Fitting a nanobody to a charged and aromatic site on a DUF1905 protein

The site on this DUF1905 domain-containing protein from Nocardiaceae posed a mixed chemical problem. Lysines and arginines lay alongside aromatic rings, an aspartate and exposed loop backbone, so a binder had to bury hydrophobic surface without stranding polar groups. The structures and outcomes described here were all computed, not measured.

Target sequence: MLLSQAKFPPAAYRRCEAIVSDRIRFDGVLEPLTWGKNTYTIIRVPPRLVEAAELWPTRRIDGSIDGLRLNLGLNKADSTVLSGSFVYIGAGLQRRLGVAAGDLVSCEFEPADPDLVPVPEDLARAMEDASCTTVWERKGASDRRRLLMPIDNAARPQTRAERITRLVSSLIESEQTEG

Starting nanobody sequence: QVQLVESGGGPVEAGGSLRLSCAASGRDISEYSIAWFRQAPGKEREFLSVLSWRSGSTSIADSVKGRFTMSRDPAKITVYLQMNGLKPEDTAVYYCAAILGPFLNRGQDDDGYGDWGQGTQVTVSS

Predicted starting complex, target first:
């Protein structure tokens, strides 16, 4: 669905398309990272993926974990804690994946164009039905990613549908009040 | 959850200096990293710097390295952004934000930060 909904990148991103065809596959281990009184769940990423992602200012990666399509930001921790780069797997994402610390998952990722924000098919259809796709497209990439987070993190289909409805309603309202 | 309040913005002449403050409150502040972002009109929000509260370690964006520094005052539960050599292109609303954990460079995106201040305006005149 993302490919059928995505705009072709500008000509300046042709090298990014070639990089995208070189997806990096690896086995990811959900590891605990203890800091202070809390434990965080992470997956370390191989150095070759980190190097490829450094071609972009925001260092995002796009791909999948166990077939779940994801766009994630690369992280570093305090040097006293961990060397290398990783992705954070919060409780919401653990629920979507059906995994916990200690589990092994199949990862496949490539560097992401920071301006390309994939829209799930159900949200894209809802925006099209409400004629608010243009309002969405005028938003910046960072804002669009932020607005997708509650939808992506919904654990139940009814909650997801409610959040889509709320987002679409807010897009319609902002068009009517701003012009 | 952490509550954040920025202050110290205002007008300043090019080449000048300004120190922004972000007063933090809430439970378990030592478990958080606190970051500064800015957003100029019509532009995406931009990561500037982050500080791990427990260790005091910082990371700063290349675009402002050498001009901006981040520090903290544990007694006042406050982080600071010292901005030197200000330019008109530094004109923006400056925000502090909090993320749980020792994360110093989360892809330099704002999508993982759960707690945000209201922002403080910095205006640099030529």
């Amino acid at each position: 669905m993302l490919l059928s909904q995505a705009k072709f990148p500008p000509a300046a991103y042709r090298r990014c398309e070639a990089i995208v065809s070189d997806r990096i596959r690896f086995d990811g281990v959900l590891e605990p990272l203890t800091w202070g009184k809390n434990t965080y769940t992470i997956i370390r990423v191989p150095p070759r993926l980190v190097e490829a992602a450094e071609l972009w200012p925001t260092r995002r990666i796009d791909g999948s974990i166990d077939g779940l399509r994801l766009n994630l930001g690369l992280n570093k921790a305090d040097s006293t804690v961990l060397s290398g780069s990783f992705v954070y797997i919060g409780a919401g994402l653990q629920r979507r994946l059906g995994v916990a610390a200690g589990d092994l998952v199949s990862c496949e990722f490539e560097p992401a164009d920071p301006d390309l924000v994939p829209v799930p098919e159900d949200l894209a259809r809802a925006m099209e039905d409400a004629s608010c796709t243009t309002v969405w497209e005028r938003k910046g990439a960072s804002d669009r990613r932020r607005l997708l987070m509650p939808i992506d993190n919904a654990a139940r289909p009814q909650t997801r549908a409610e959040r889509i409805t709320r987002l679409v309603s807010s897009l319609i309202e902002s068009e009517q009040t701003e012009g | 959850q952490v509550q954040l309040v920025e202050s110290g913005g205002g007008p300043v002449e090019a080449g000048g200096s300004l120190r922004l403050s972000c007063a933090a409150s809430g439970r378990d502040i030592s478990e958080y990293s606190i970051a500064w972002f800015r957003q100029a009109p019509g532009k995406e929000r931009e990561f500037l710097s982050v500080l791990s509260w427990r260790s005091g370690s910082t990371s700063i964006a290349d675009s402002v390295k050498g001009r901006f520094t981040m520090s903290r005052d544990p007694a006042k539960i406050t982080v600071y952004l010292q901005m030197n050599g200000l330019k008109p292109e530094d004109t923006a609303v400056y925000y502090c934000a909090a993320i749980l954990g020792p994360f110093l460079n989360r892809g330099q995106d704002d999508d993982g930060y759960g707690d945000w201040g209201q922002g403080t305006q910095v205006t640099v005149s030529s």

Numbering runs sequentially along each chain, without an antibody scheme. The nanobody met the target mainly through its CDR loops. Every mutation was in the binder, and each candidate was built on and compared with the best design so far.

The first candidate combined Glu31 to Arg in CDR1 with Asp110 to Ile and Asp111 to Leu in CDR3. Glu31 had hydrogen-bonded to the target's Lys37 backbone and Asn38, Asp110 had grazed its Ser142 and Arg146, and Asp111 had paired with its Arg60. Predicted affinity fell sharply, and no reliable pose emerged. Removing three acids facing basic residues probably spoiled the charge match, though no single mutation could be blamed.

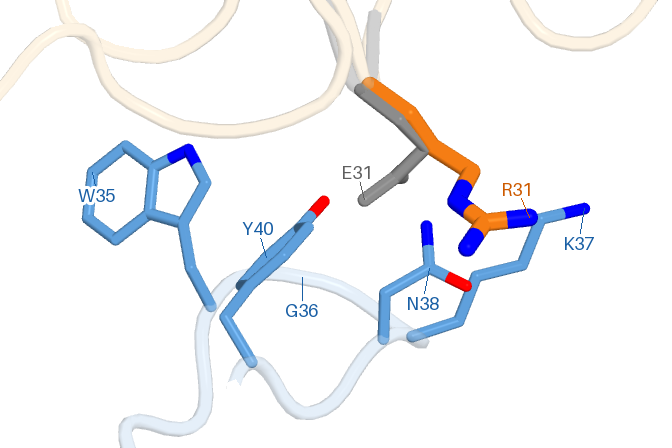
Glu31 to Arg near target Lys37 and Asn38, with the old side chain gray, the new one orange and the target's residues blue. Each close-up shows one of several predicted models, with close polar atoms joined by dashes; the text follows the consensus of the predictions, so the two can differ.

Next, Glu31 to Gly came with Leu100 to Asp and Gln108 to Tyr in CDR3. Besides Glu31's hydrogen bonds, these positions had offered only slight contacts, Leu100 with target Asn38 and Tyr40, and Gln108 with target Pro57 and Thr58. The candidate scored below the start. Its placement was uncertain, leaving the cause unresolved.

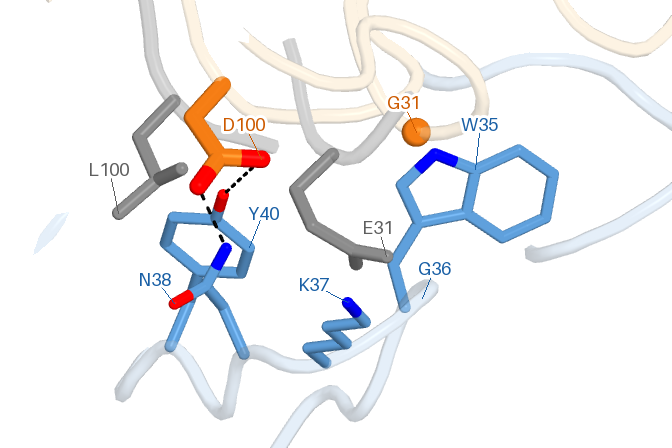
Glu31 to Gly and Leu100 to Asp, with target Lys37, Asn38 and Tyr40.

Asp28 to Arg reversed a CDR1 charge that had formed a salt bridge with target Lys37. The calculation disfavored it and gave no dependable pose. Presumably an attraction had become a repulsion.

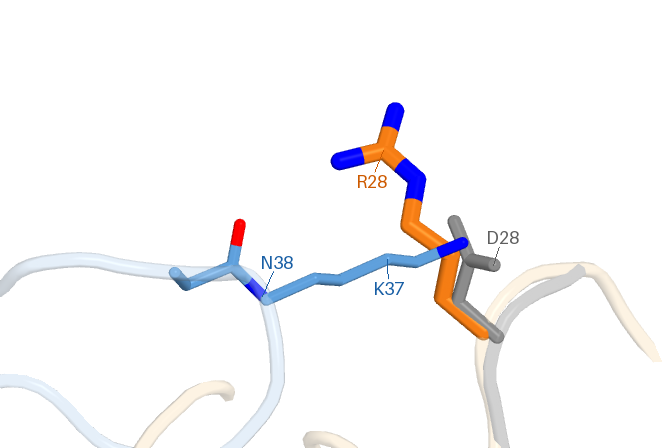
Asp28 to Arg beside target Lys37 and Asn38.

Leu104 to Arg altered a CDR3 residue that shared a backbone hydrogen bond with target Lys76 and packed against Ala77 and Asp78. This was a poorer predicted binder, with no trustworthy pose. Despite the nearby aspartate, the position may have needed hydrophobic packing more than a positive charge.

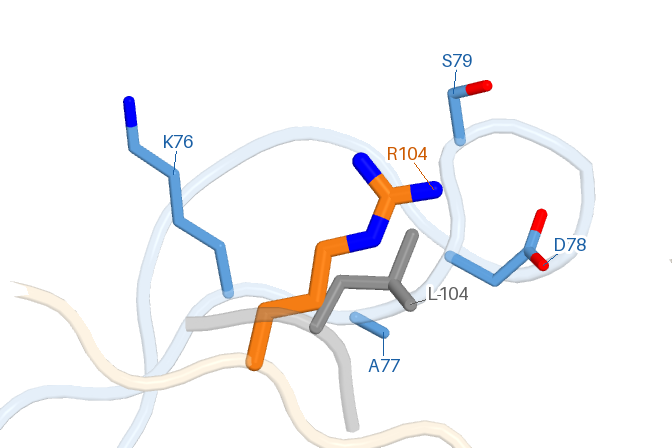
Leu104 to Arg along target Lys76, Ala77 and Asp78.

Gly101 to Ile added a branched side chain where the CDR3 backbone hydrogen-bonded to target Tyr40. The mutation was predicted to diminish binding greatly, and the complex could not be modelled with confidence. Glycine probably permitted a close approach or backbone shape that isoleucine could not.

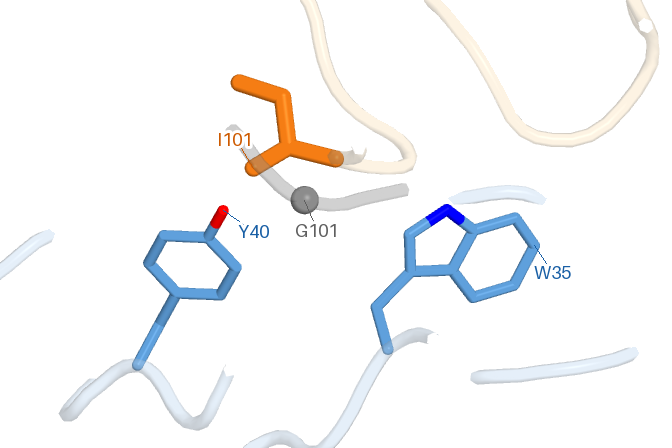
Gly101 to Ile near target Trp35 and Tyr40.

Ser57 to Ile, Gly101 to Trp and Pro102 to Tyr were then tried together. Ser57, in CDR2, had hydrogen-bonded to target Asp78 and Gly101 to Tyr40, while Pro102 had rested on target Trp35 and Tyr40 and bonded to Asp78 through its backbone. The candidate scored far below the start, without a credible pose. Crowding from two large rings was a plausible but untested cause.

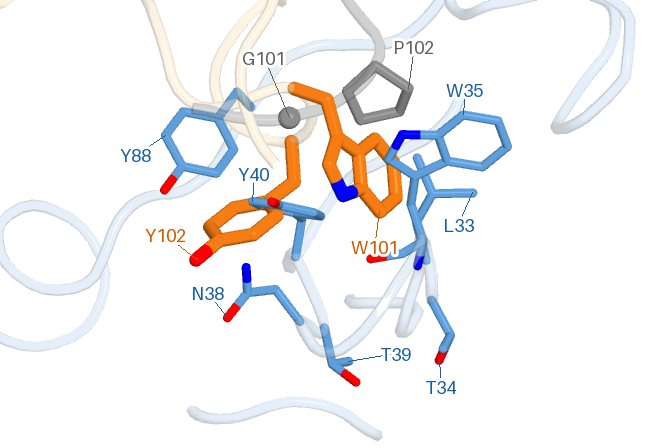
Gly101 to Trp and Pro102 to Tyr, with target Leu33, Trp35 and Tyr40.

Arg106 to Glu reversed the charge of a CDR3 residue that had only brushed target Leu74 and Asn75. Predicted affinity rose, and this became the best design so far. Glu106 formed salt bridges with target Arg59 and Lys76, and binder Gln108 gained a backbone hydrogen bond with target Pro57. An acid seemed to suit two basic neighbors that would have repelled arginine.

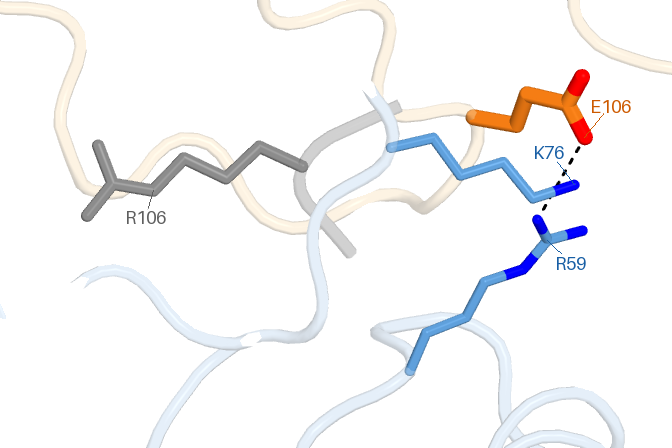
Arg106 to Glu with target Arg59 and Lys76.

On that background, Phe103 to Ile replaced a CDR3 ring lying against target Tyr40, Asn75 and Phe86. The calculation disfavored the change. Isoleucine reached Asn75 and Tyr88 but lost Tyr40 and Phe86, and the hydrogen bonds of binder Asn105 rearranged. The smaller side chain apparently could not span this aromatic patch.

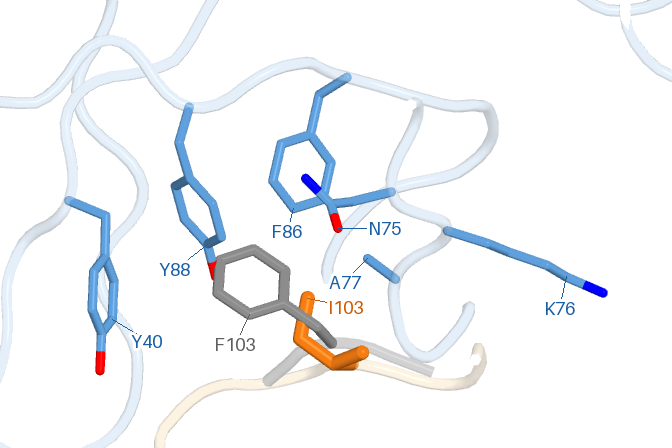
Phe103 to Ile among target Tyr40, Asn75, Phe86 and Tyr88.

Another candidate joined Leu100 to Tyr, Phe103 to Tyr and Asp111 to Glu. Leu100 now packed on target Tyr40, Phe103 occupied the aromatic patch, and Asp111 paired with target Arg60. It was a much poorer predicted binder. Tyr100 reached target Trp35, Lys37 and Asn38, Tyr103 lay on Phe86 and Tyr88, and Glu111 kept the salt bridge. However, binder Glu31 lost target Lys37 and Glu106 lost Arg59, suggesting that the added bulk had displaced the loops.

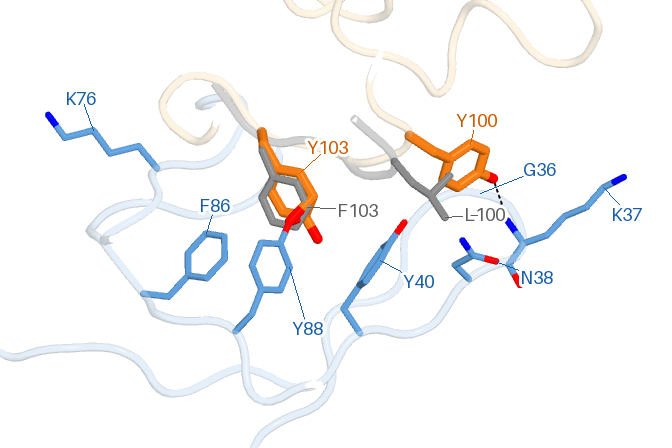
Leu100 to Tyr and Phe103 to Tyr, with target Asn38, Tyr40, Phe86 and Tyr88.

Asp28 to Asn was combined with Arg54 to Gln and Ser55 to Asn in CDR2. The original residues had, respectively, paired with target Lys37, packed on Trp35 and hydrogen-bonded to Asp78. Predicted affinity dropped steeply, and no convincing pose was found. These modest substitutions put three contacts at risk together, so their effects could not be separated.

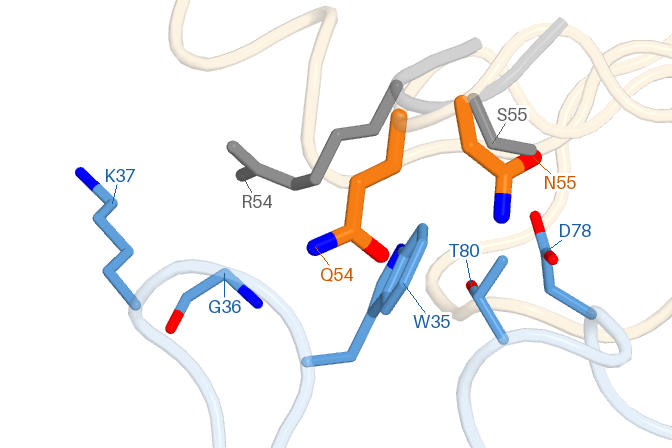
Arg54 to Gln and Ser55 to Asn near target Trp35 and Asp78.

Leu100 to Ile merely moved the branch point of a side chain resting on target Tyr40. It scored far below the best design so far. Isoleucine still met Tyr40, but binder Phe103 lost target Asn75 and Gln108 lost its bond to Pro57. Branching beside the backbone may have strained CDR3, although these losses hardly explained so large a fall.

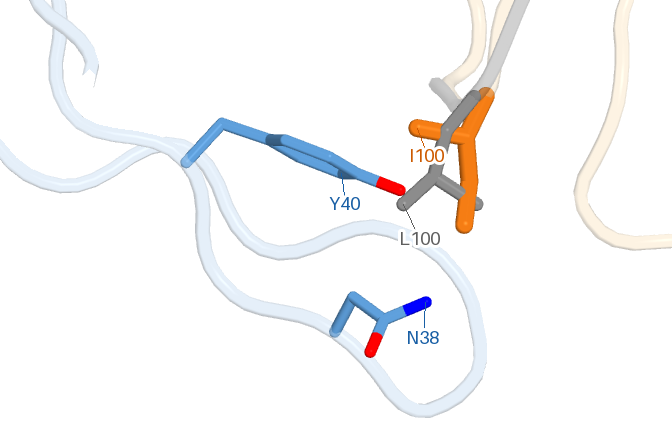
Leu100 to Ile beside target Asn38 and Tyr40.

Glu106 to Tyr exchanged the acid bridging target Arg59 and Lys76 for a neutral ring. This was predicted to diminish binding. Tyrosine packed against both residues without forming salt bridges, and binder Phe103 and Asn105 lost contacts with target Asn75. Charge pairing appeared to matter more here than covering surface.

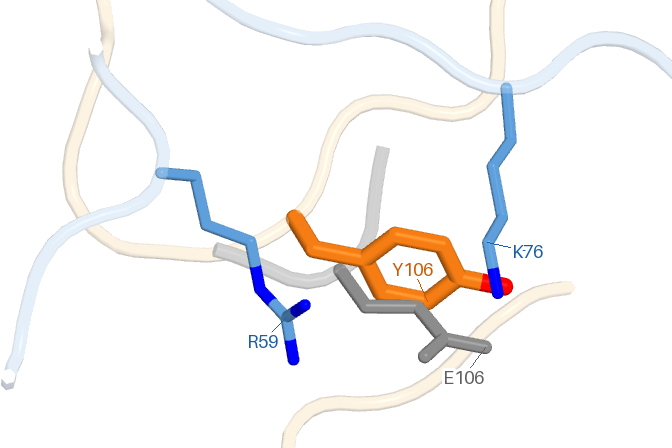
Glu106 to Tyr with target Arg59 and Lys76.

Ser57 to Thr, Leu100 to Gly and Leu104 to Trp came as a group. Ser57 by now only skimmed target Asp78, Leu100 lay on Tyr40, and Leu104 packed on Asp78 while bonding to the Lys76 backbone. The calculation favored the combination, and all three were carried forward. Thr57 hydrogen-bonded to Asp78, Gly100 scarcely met Tyr40, and Trp104 covered Ala77 and Asp78 with its backbone bond intact. Binder Phe103 gained target Ala77 and Asn105 gained bonds to the Arg59 and Leu74 backbones, while Glu31 lost Gly36 and Lys37. CDR3 may have seated better, but no mutation could be credited alone.

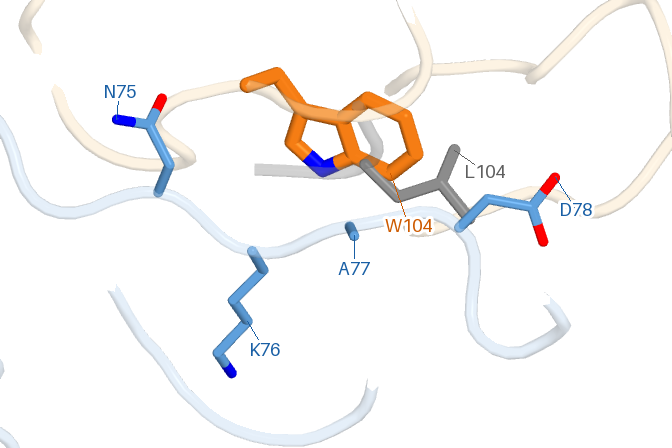
Leu104 to Trp along target Lys76, Ala77 and Asp78.

Ser55 to Thr added a methyl group to a residue hydrogen-bonded to target Asp78. Predicted affinity was essentially unchanged, and serine stayed. Threonine kept the bond and added packing on Asp78, while binder Asn105 lost its bond to target Arg59. Either small hydroxyl side chain seemed adequate.

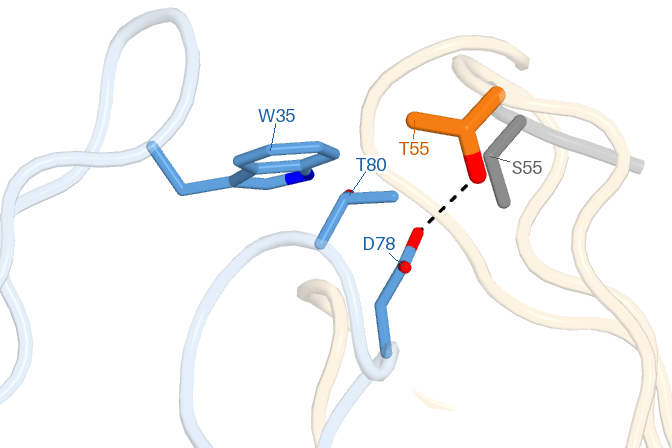
Ser55 to Thr near target Trp35, Asp78 and Thr80.

Pro102 to Thr opened the ring that sat against target Trp35 and Tyr40 and whose backbone bonded to Asp78. The result was a far poorer predicted binder with no reliable pose. Threonine probably sacrificed both loop rigidity and nonpolar packing.

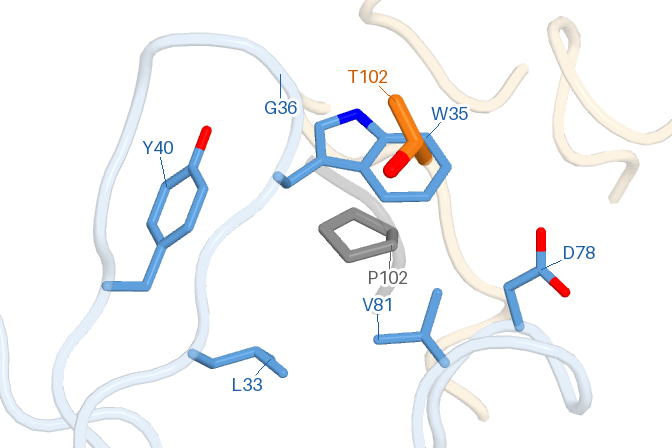
Pro102 to Thr among target Trp35, Tyr40 and Asp78.

Asn105 to Asp changed a CDR3 residue hydrogen-bonded to the backbone of target Thr58, Arg59 and Leu74. The calculation strongly disfavored it and could not place the binder with confidence. Aspartate lacks the amide's hydrogen-bond donor, so it may have left a negative charge facing backbone carbonyls.

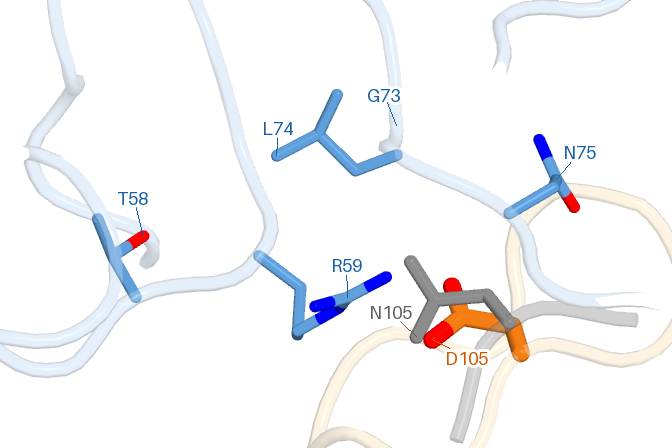
Asn105 to Asp beside target Thr58, Arg59 and Leu74.

Pro102 to Leu put a larger nonpolar side chain at the contact with target Trp35, Tyr40 and Asp78. Predicted affinity fell, though less than with threonine. Leucine kept Trp35 and the backbone bond and reached target Leu33, Ala77 and Val81, but lost Tyr40. Binder Thr57 and Asn105 also lost hydrogen bonds. Greasy bulk seemed only a partial substitute for proline's fixed shape.

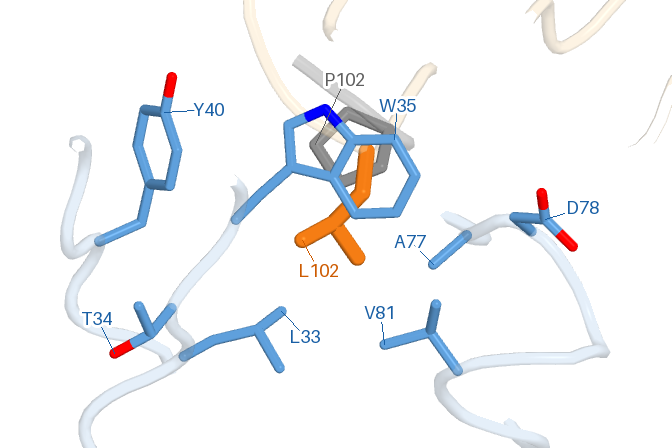
Pro102 to Leu among target Leu33, Trp35, Ala77 and Val81.

Ser52 to Thr enlarged a CDR2 residue that hydrogen-bonded to and packed on target Asp78. It was predicted to boost binding and was kept. Thr52 retained both contacts and added packing on target Trp35. Binder Glu31 recovered target Lys37, while Thr57 traded its hydrogen bond with Asp78 for packing. The methyl group probably filled space beside the tryptophan without displacing the hydroxyl.

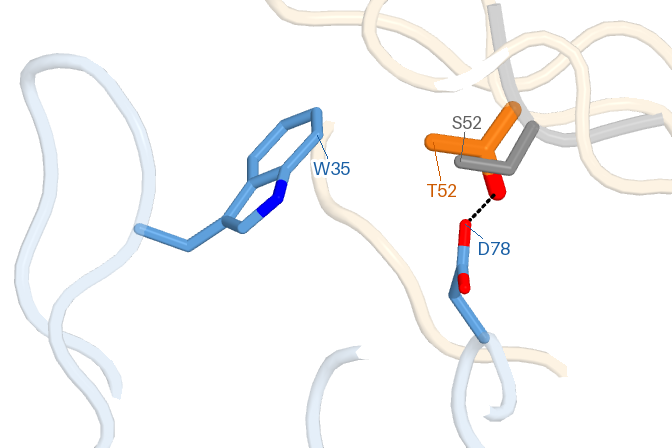
Ser52 to Thr with target Trp35 and Asp78.

That candidate was the best overall, carrying Ser52 to Thr, Ser57 to Thr, Leu100 to Gly, Leu104 to Trp and Arg106 to Glu. It scored far above the start, with a confidently predicted interface.

Final nanobody sequence: QVQLVESGGGPVEAGGSLRLSCAASGRDISEYSIAWFRQAPGKEREFLSVLTWRSGTTSIADSVKGRFTMSRDPAKITVYLQMNGLKPEDTAVYYCAAIGGPFWNEGQDDDGYGDWGQGTQVTVSS

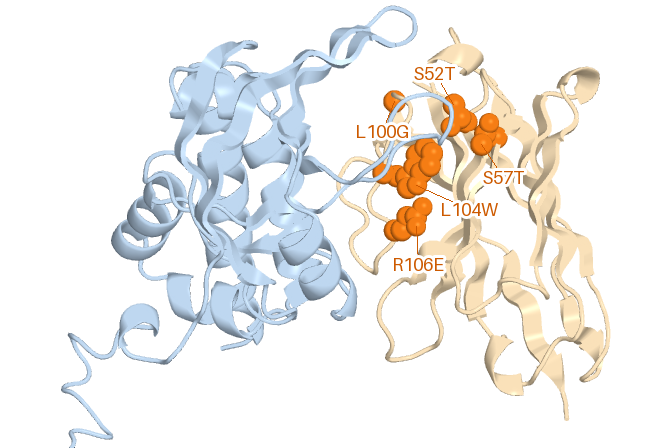
The final complex, with the target pale blue, the binder pale orange and side chains differing from the start as orange spheres.

The predictions favored a binder centered on CDR3: Gly101 against target Tyr40, Pro102 on Trp35, the Phe103 ring among Tyr40, Phe86 and Tyr88, a hydrophobic residue at 104 over Ala77 and Asp78, and the neutral amide of Asn105 against target backbone. Small hydroxyl side chains at binder positions 52, 55 and 57 suited target Asp78, with threonine preferred at 52. Acids suited the basic surroundings, with binder Asp28 pairing with target Lys37, Asp109 with Arg60 and Asp110 with Arg146. Glutamate was also favored at 106, although its salt bridges did not appear in the final model. The calculations argued against positive charge at binder positions 28, 104 and 106, isoleucine at 100, 101 or 103, an acid at 105, and replacing Pro102.